# Designing a minibinder for HxsD

The target is the His-Xaa-Ser system protein HxsD from the Vibrio harveyi group.

Target sequence: MSELVIEFDRELFSDHAVLAACYDYLEDLFFEVTSNNTKVLLSISRKDLVGVFNKSLIESEIRNSVIDHELRIRVENKTKKIKETLIYAALSESGLNNI

Starting binder sequence: SEKVKKEIKKVRKKMAELLDEVEEVAEEEAKKFKKVAKSDNEPSEVRKVLKEFDEDFDKLYNKAEALAKELIELKKELEEEEEEE

The predicted pose of the binder on its target:
Amino acid sequence: MSELVIEFDRELFSDHAVLAACYDYLEDLFFEVTSNNTKVLLSISRKDLVGVFNKSLIESEIRNSVIDHELRIRVENKTKKIKETLIYAALSESGLNNI
Amino acid sequence: SEKVKKEIKKVRKKMAELLDEVEEVAEEEAKKFKKVAKSDNEPSEVRKVLKEFDEDFDKLYNKAEALAKELIELKKELEEEEEEE
Repeated sequence: MSELVIEFDRELFSDHAVLAACYDYLEDLFFEVTSNNTKVLLSISRKDLVGVFNKSLIESEIRNSVIDHELRIRVENKTKKIKETLIYAALSESGLNNI
Repeated sequence: SEKVKKEIKKVRKKMAELLDEVEEVAEEEAKKFKKVAKSDNEPSEVRKVLKEFDEDFDKLYNKAEALAKELIELKKELEEEEEEE
């Protein structure tokens, strides 16, 4: 059924980053994401089996997209915490921050 | 007092500088993460990069927390001074 299976190390990559990367390719591909304790597994198949399937190119593009999404998620989580701390202090003089 | 207002302005400037530093650290750590993610590195190297990522942002968070506390205390001091006058 799947024509390409890509494994991701769970220490580096979340299910969320893998799923986000898939959205860029939904028009042409089917995706199945599963995971266990150590790996996130991405199974890929074409919606249309006619023509050439360049697995090497697709894998490279998806791997790069997953990396970019994982970075975005990690940085967003860390910077959000910092920004919320500073915003709370900026609003504190009103006393409404703790209602 | 104008002294307390000047201190508040200094803290706000430091907060702006911290946000610039956050962006710079994010770019630096992103490069390290991309390098590790694209290569077959030993598990200890992967854990080292992730630990460094967490530690760098924890230092920035601690700075933000300290500035936030300082700003809150200065705002309280200013409010008390203006009520006494």

Every structure and outcome here reflects a computed view of the interface, not a laboratory measurement.

## 1. F33Y and F57I

Following F33Y and F57I, how does the binder compare with the starting design, our first incumbent? It is predicted to bind worse. On the binder's first helix, Phe33 rests against target Leu12, Ile67, Glu70, Leu71 and Arg74, whereas tyrosine keeps only Ile67 and Leu71. On the second helix, Ile57 still meets target Lys78. The added hydroxyl at 33 or the missing ring at 57 could be responsible.

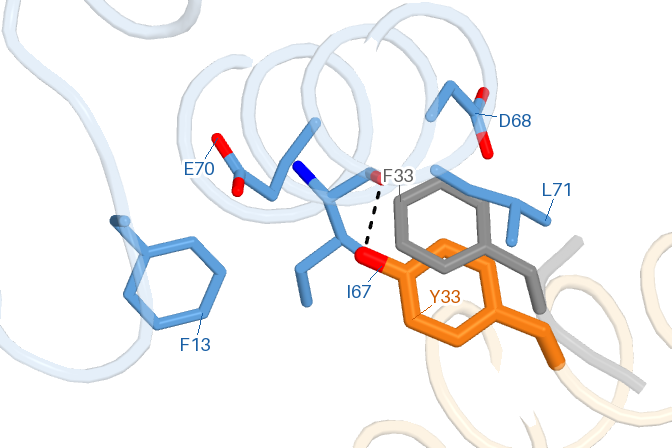
F33Y near target Ile67, Glu70 and Leu71, with the old binder laid onto the new pose, the old side chain gray, the new one orange and target residues blue. Only one of the repeated predictions is pictured each time, with dashes for its possible hydrogen bonds; a bond that most other predictions lack is treated as absent in the text.

## 2. M15R and F33Q

Suppose M15R and F33Q are introduced: what happens to binding? It is predicted to weaken sharply, and no reliable bound arrangement emerges. In the incumbent, Met15 lies against target Leu86, and Phe33 covers target Ile67 and Leu71. Placing charged or polar groups on both greasy patches probably costs hydrophobic burial.

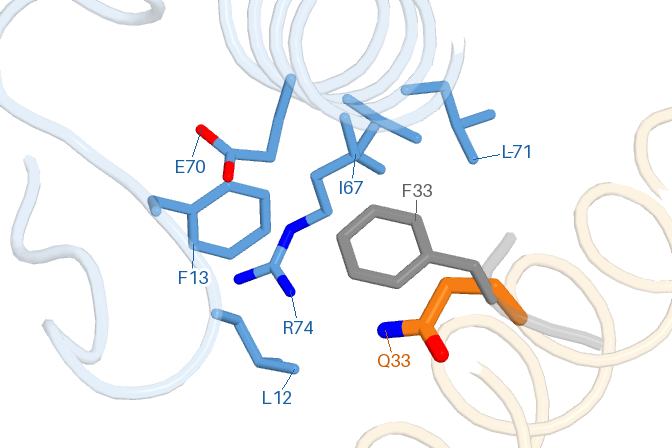
F33Q laid onto the earlier design's pose, near target Leu12, Ile67 and Leu71.

## 3. R47W and Y61D

Is the variant with R47W and Y61D worth synthesizing for tighter binding? No, it is expected to bind worse. On the second helix, Trp47 packs against target Glu11 and Leu12, where arginine only grazes Glu11. Binder Asp61 forms a salt bridge with target Lys81 but gives up tyrosine's contact with target Ile82. An exposed charge pair may be poor compensation for that packing, though the tryptophan could also contribute.

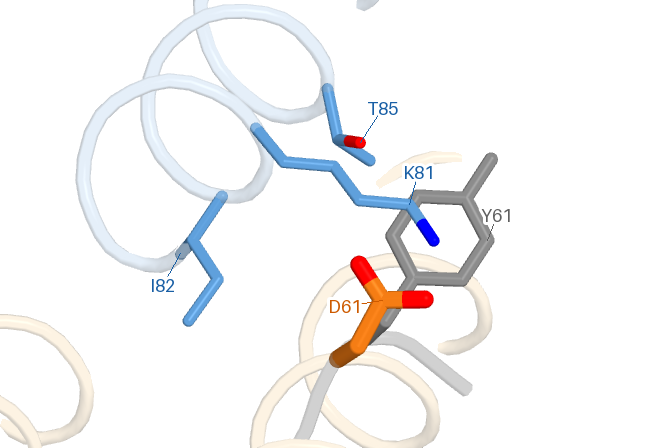
Y61D beside target Lys81, Ile82 and Thr85.

## 4. F57I and A68K

Do F57I and A68K weaken or strengthen the association? They weaken it greatly in the prediction. Binder Ile57 retains contact with target Lys78. Farther along the second helix, Ala68 only brushes target Thr85 and Ala89, while lysine presses against Thr85. These contacts do not explain so large a drop; perhaps the ring at 57 matters, or a long, charged side chain fits badly at 68.

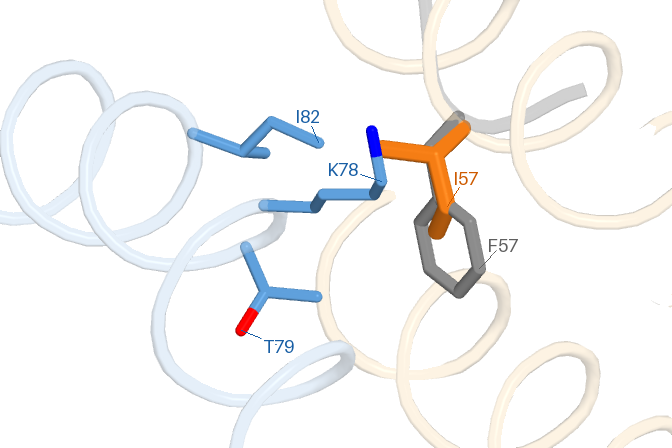
F57I beside target Lys78, Thr79 and Ile82.

## 5. F53L and Y61Q

With F53L and Y61Q, how does the binder compare with the incumbent? Predicted binding is comparable, so the incumbent stays. On the second helix, Leu53 reaches target Arg74, Val75 and Lys78 just as phenylalanine does, suggesting that a ring is dispensable here. Binder Gln61 leaves target Lys81 but hydrogen-bonds to Thr85 and the backbone of Ile82. Binder Phe33 also loses target Leu12, Glu70 and Arg74, without an evident net penalty.

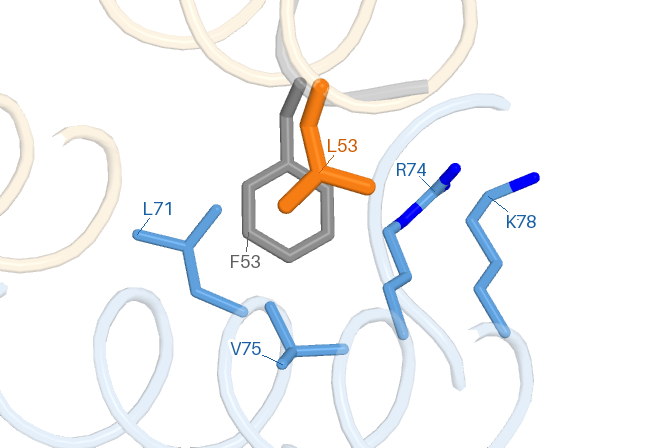
F53L near target Arg74, Val75 and Lys78, with the old binder laid onto the new pose.

## 6. F33E and F57E

If the binder receives F33E and F57E, what becomes of its binding? It is expected to fall steeply, and the binder cannot be placed with confidence. The original rings touch target Arg74 and Lys78, respectively, so acids might seem suitable partners. However, those basic side chains also have hydrocarbon stems, and Phe33 covers target Ile67 and Leu71 besides. Glutamate probably cannot replace such nonpolar packing.

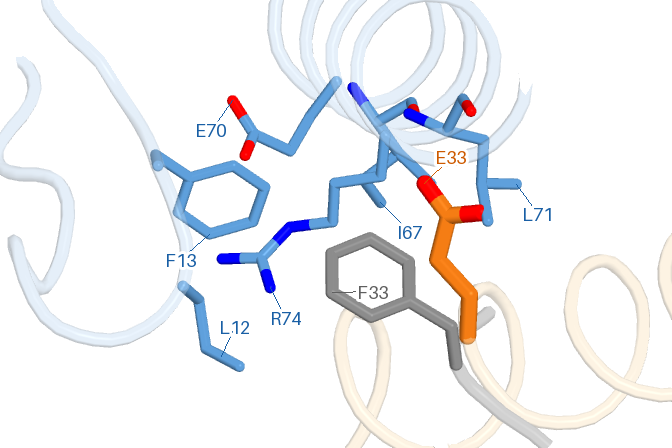
F33E laid onto the earlier design's pose, near target Ile67, Glu70, Leu71 and Arg74.

## 7. A26Y and F57Y

Would A26Y with F57Y be worth making for a tighter complex? No, predicted binding is worse. On the first helix, Ala26 scarcely reaches target Val75, while tyrosine lies against both Leu71 and Val75. Binder Tyr57 keeps target Lys78 and adds Ile82, but binder Val22 loses target Thr79. The added bulk may disturb how the helices sit, even as it creates local contacts.

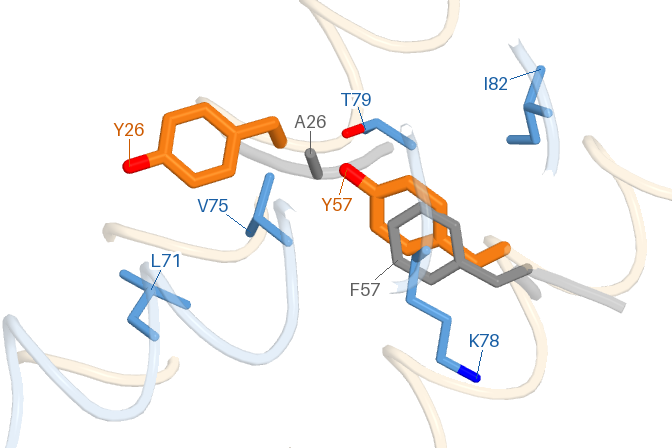
F57Y and A26Y among target Leu71, Val75, Lys78 and Ile82.

## 8. F33L and F57D

Does the variant with F33L and F57D loosen or tighten the complex? It loosens the modelled association considerably. Of the target residues that binder Phe33 touches, leucine retains only Leu71. Binder Asp57 gains a salt bridge with target Lys78, while binder Phe53 loses target Arg74. The new charge pair apparently cannot make up for removing both rings.

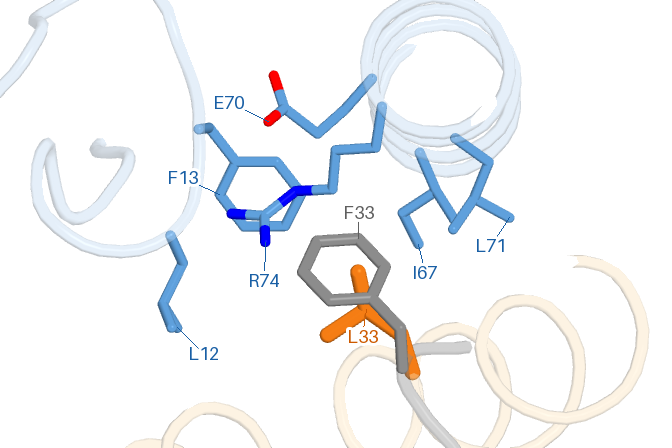
F33L near target Leu12, Ile67, Leu71 and Arg74.

## 9. F53L and A68E

After F53L and A68E, where does the binder stand against the incumbent? Its computed binding is worse. The binder shifts, leaving Leu53 with target Val75 but without Arg74 or Lys78, and Glu68 settles against target Thr85. Because F53L is tolerated in variant 5, suspicion falls on A68E. Like lysine, glutamate may be too long or too polar for this site.

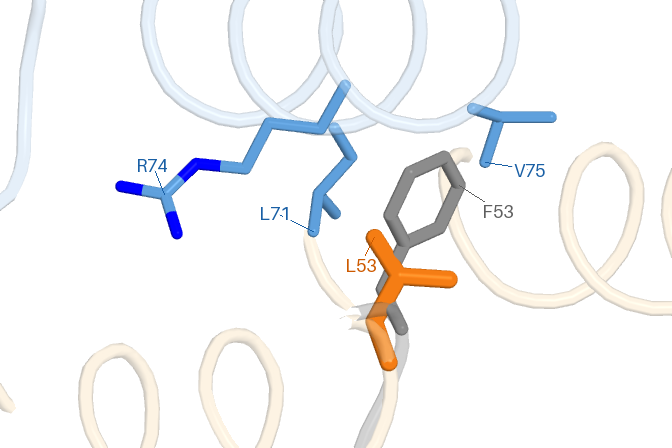
F53L near target Leu71, Arg74 and Val75, with the old binder laid onto the new pose.

## 10. L50D and F53Y

Suppose the second helix takes L50D and F53Y: how does binding respond? It is predicted to weaken. Position 50 trades packing against target Leu12 for a salt bridge with Arg74. Binder Tyr53 merely skims target Lys78, losing phenylalanine's seat across Arg74, Val75 and Lys78. Reduced nonpolar contact at either position is a plausible cause.

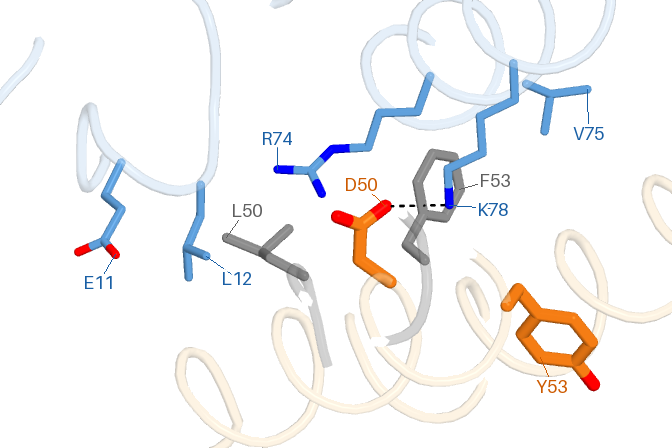
F53Y and L50D beside target Leu12, Arg74, Val75 and Lys78.

## 11. K34L and Y61Q

Does the variant with K34L and Y61Q merit synthesis if tighter binding is the goal? Likely yes: predicted binding improves, and it becomes the incumbent. On the first helix, Leu34 keeps contact with target Leu71 but gives up lysine's salt bridge to target Asp68, which binder Lys38 takes over. Binder Gln61 preserves packing with target Lys81 and Ile82 and adds a hydrogen bond to Thr85.

Leucine plausibly suits its greasy neighbor, and the amide suits threonine's hydroxyl. Neither substitution is tested alone, and both carry forward.

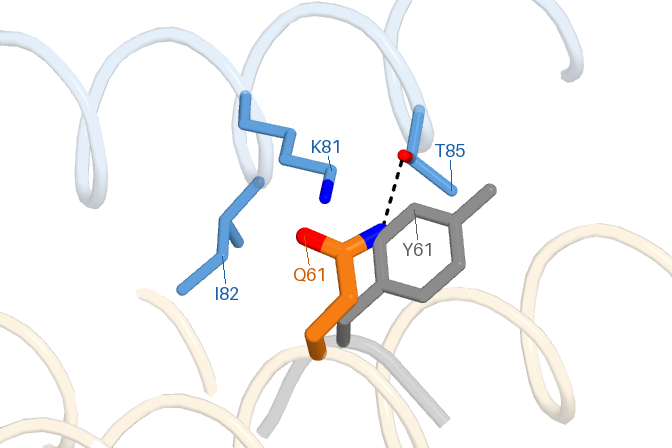
Y61Q beside target Lys81, Ile82 and Thr85.

## 12. A26L and A64R

Do A26L and A64R strengthen or weaken the association? They are predicted to weaken it severely. Binder Leu26 makes fuller contact with target Val75 than alanine does. On the second helix, Ala64 sits against target Thr85 and Leu86, whereas arginine meets Ile82 and Thr85. It may crowd out binder Gln61, which loses both its packing against Ile82 and its hydrogen bond to Thr85.

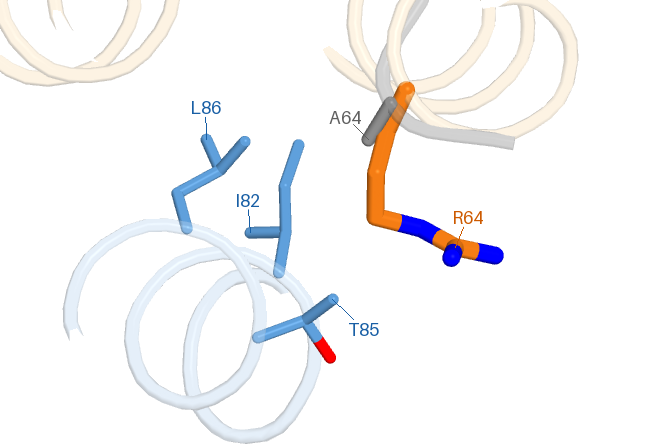
A64R near target Ile82, Thr85 and Leu86, with the old binder laid onto the new pose.

## 13. F53H and E79D

Following F53H and E79D, how does the binder measure up to the incumbent? Its predicted binding is far worse. The smaller, more polar His53 hardly reaches target Arg74, Val75 and Lys78. Near the binder's end, Asp79 hydrogen-bonds to target Ser94 but loses glutamate's packing and backbone hydrogen bond with Gly95. Poorer hydrophobic cover at 53 is a likely contributor, though the shorter acid may matter too.

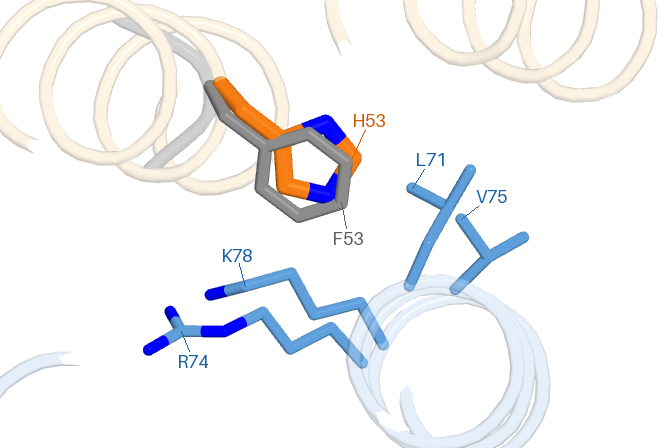
F53H beside target Arg74, Val75 and Lys78.

## 14. K38R and F53L

What would K38R and F53L do to binding? Little change is predicted, and neither is kept. Binder Arg38 has no stable partner, whereas lysine touches target Asn64 and Ile67 and pairs with Asp68. Binder Leu53 again preserves contact with target Arg74, Val75 and Lys78. New packing by binder Glu29 against target Leu71 and Val75 may offset losses along the first helix.

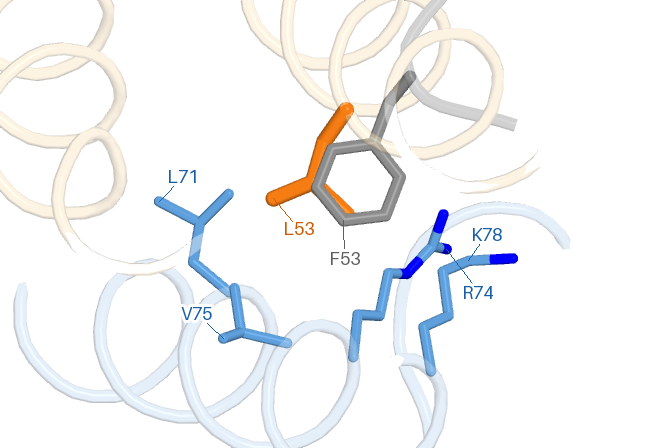
F53L beside target Leu71, Arg74, Val75 and Lys78.

## 15. A26Q and E82Y

Is a variant carrying A26Q and E82Y worth making for higher affinity? No, it is expected to bind worse. Binder position 82, near the chain's end, holds no lasting target contact before or after. Binder Gln26 leans on target Val75, which alanine only grazes. Tyrosine, leucine and glutamine at 26 all appear in poorer variants, hinting that a small residue fits best, although each comes with another substitution.

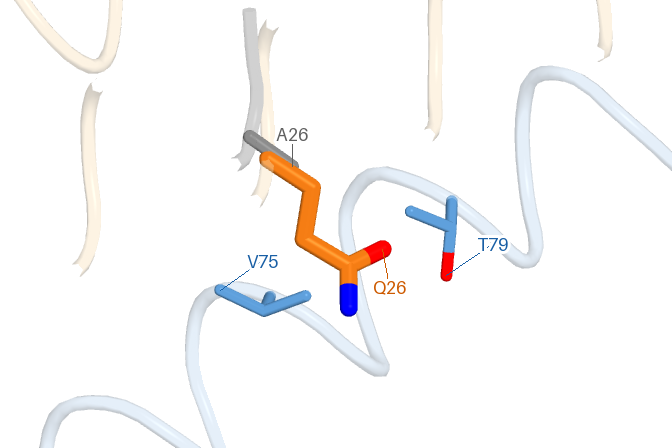
A26Q beside target Val75 and Thr79.

## 16. A30V and F57L

Do A30V and F57L loosen or tighten the binder's hold? They loosen it greatly in the prediction. Val30, on the first helix, still touches target Leu71, and binder Leu57 still touches target Lys78. However, binder Phe53 loses Lys78, and binder Asp54 switches its salt bridge from Lys78 to target Arg74. Branched valine may act as a wedge, or the ring at 57 may organize the packing around Lys78.

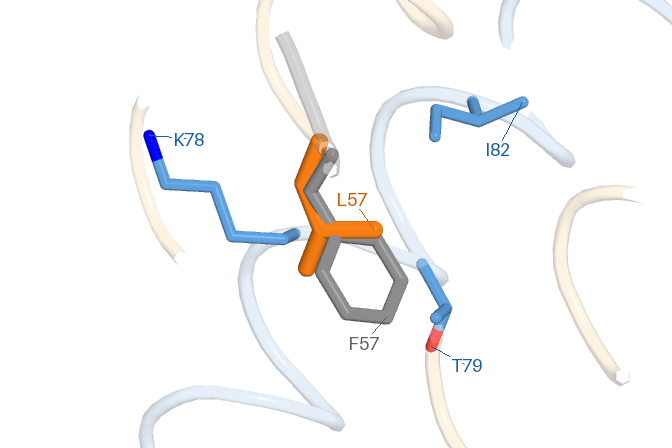
F57L beside target Lys78, Thr79 and Ile82.

## 17. A30G and E73A

After A30G and E73A, how does the binder compare with the incumbent? It is predicted to bind better and takes over, carrying both substitutions forward. Binder Gly30 has only glancing contact with target Leu71, while binder Ala26 now packs against target Val75. Glycine usually costs helix stability, but removing a methyl group may permit a closer fit here. Binder position 73, on the second helix, has no persistent target contact either way, so contacts cannot explain any part it plays.

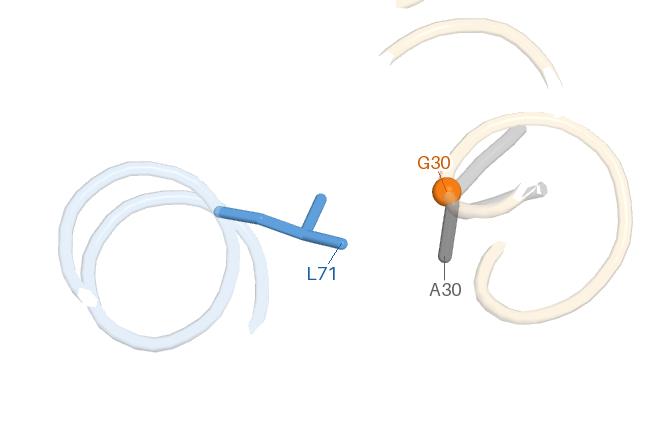
A30G beside target Leu71.

## 18. R47L and F57L

Suppose R47L and F57L are introduced: what happens to binding? It is predicted to weaken, so the incumbent stays. Binder Leu47 keeps target Leu12 but cannot form the salt bridge that arginine now makes with target Asp9. Binder Leu57 keeps target Lys78 but loses Ile82, and binder Asp54 again moves its salt bridge to target Arg74. The echo of variant 16 suggests that Phe57 supports its neighbors' contacts.

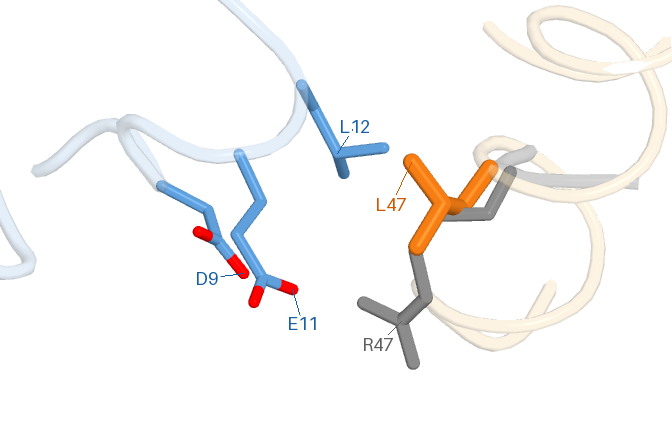
R47L beside target Asp9, Glu11 and Leu12.

## What HxsD wants from a binder

The best design is variant 17, which carries A30G, K34L, Y61Q and E73A. It is predicted to bind far better than the start, with a confidently modelled interface.

Final sequence: SEKVKKEIKKVRKKMAELLDEVEEVAEEEGKKFLKVAKSDNEPSEVRKVLKEFDEDFDKLQNKAEALAKELIALKKELEEEEEEE

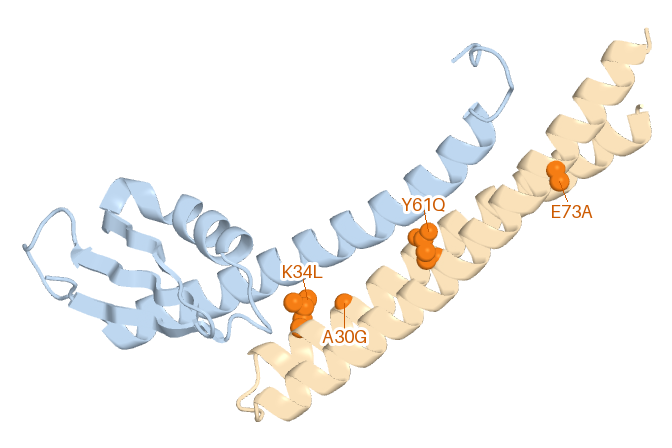
The final complex, with the target pale blue, the binder pale orange and side chains that differ from the start as orange spheres.

The predictions favor a largely hydrophobic face built from both binder helices. Binder Phe33 and Leu34 cover target Ile67 and Leu71, while binder Val46 and Leu50 meet target Leu12. Binder Phe53 spans target Arg74, Val75 and Lys78, where leucine can sometimes stand in, and binder Phe57 lies against target Lys78 and Ile82. Binder Met15, Leu19, Val22, Leu71 and Ile72 extend the packing from target Thr79 to Ala89.

Polar side chains border this face: binder Lys38, Arg47 and Asp54 pair with target Asp68, Asp9 and Lys78, respectively, and binder Gln61 hydrogen-bonds to target Thr85.

Because the substitutions come in pairs, single-position lessons remain inferences. Within that limit, the predictions favor keeping phenylalanine at binder positions 33 and 57, nonpolar side chains at 50 and 53, and small residues at 26, 30, 64 and 68. They disfavor adding bulk at those small positions and trading hydrophobic packing for a salt bridge.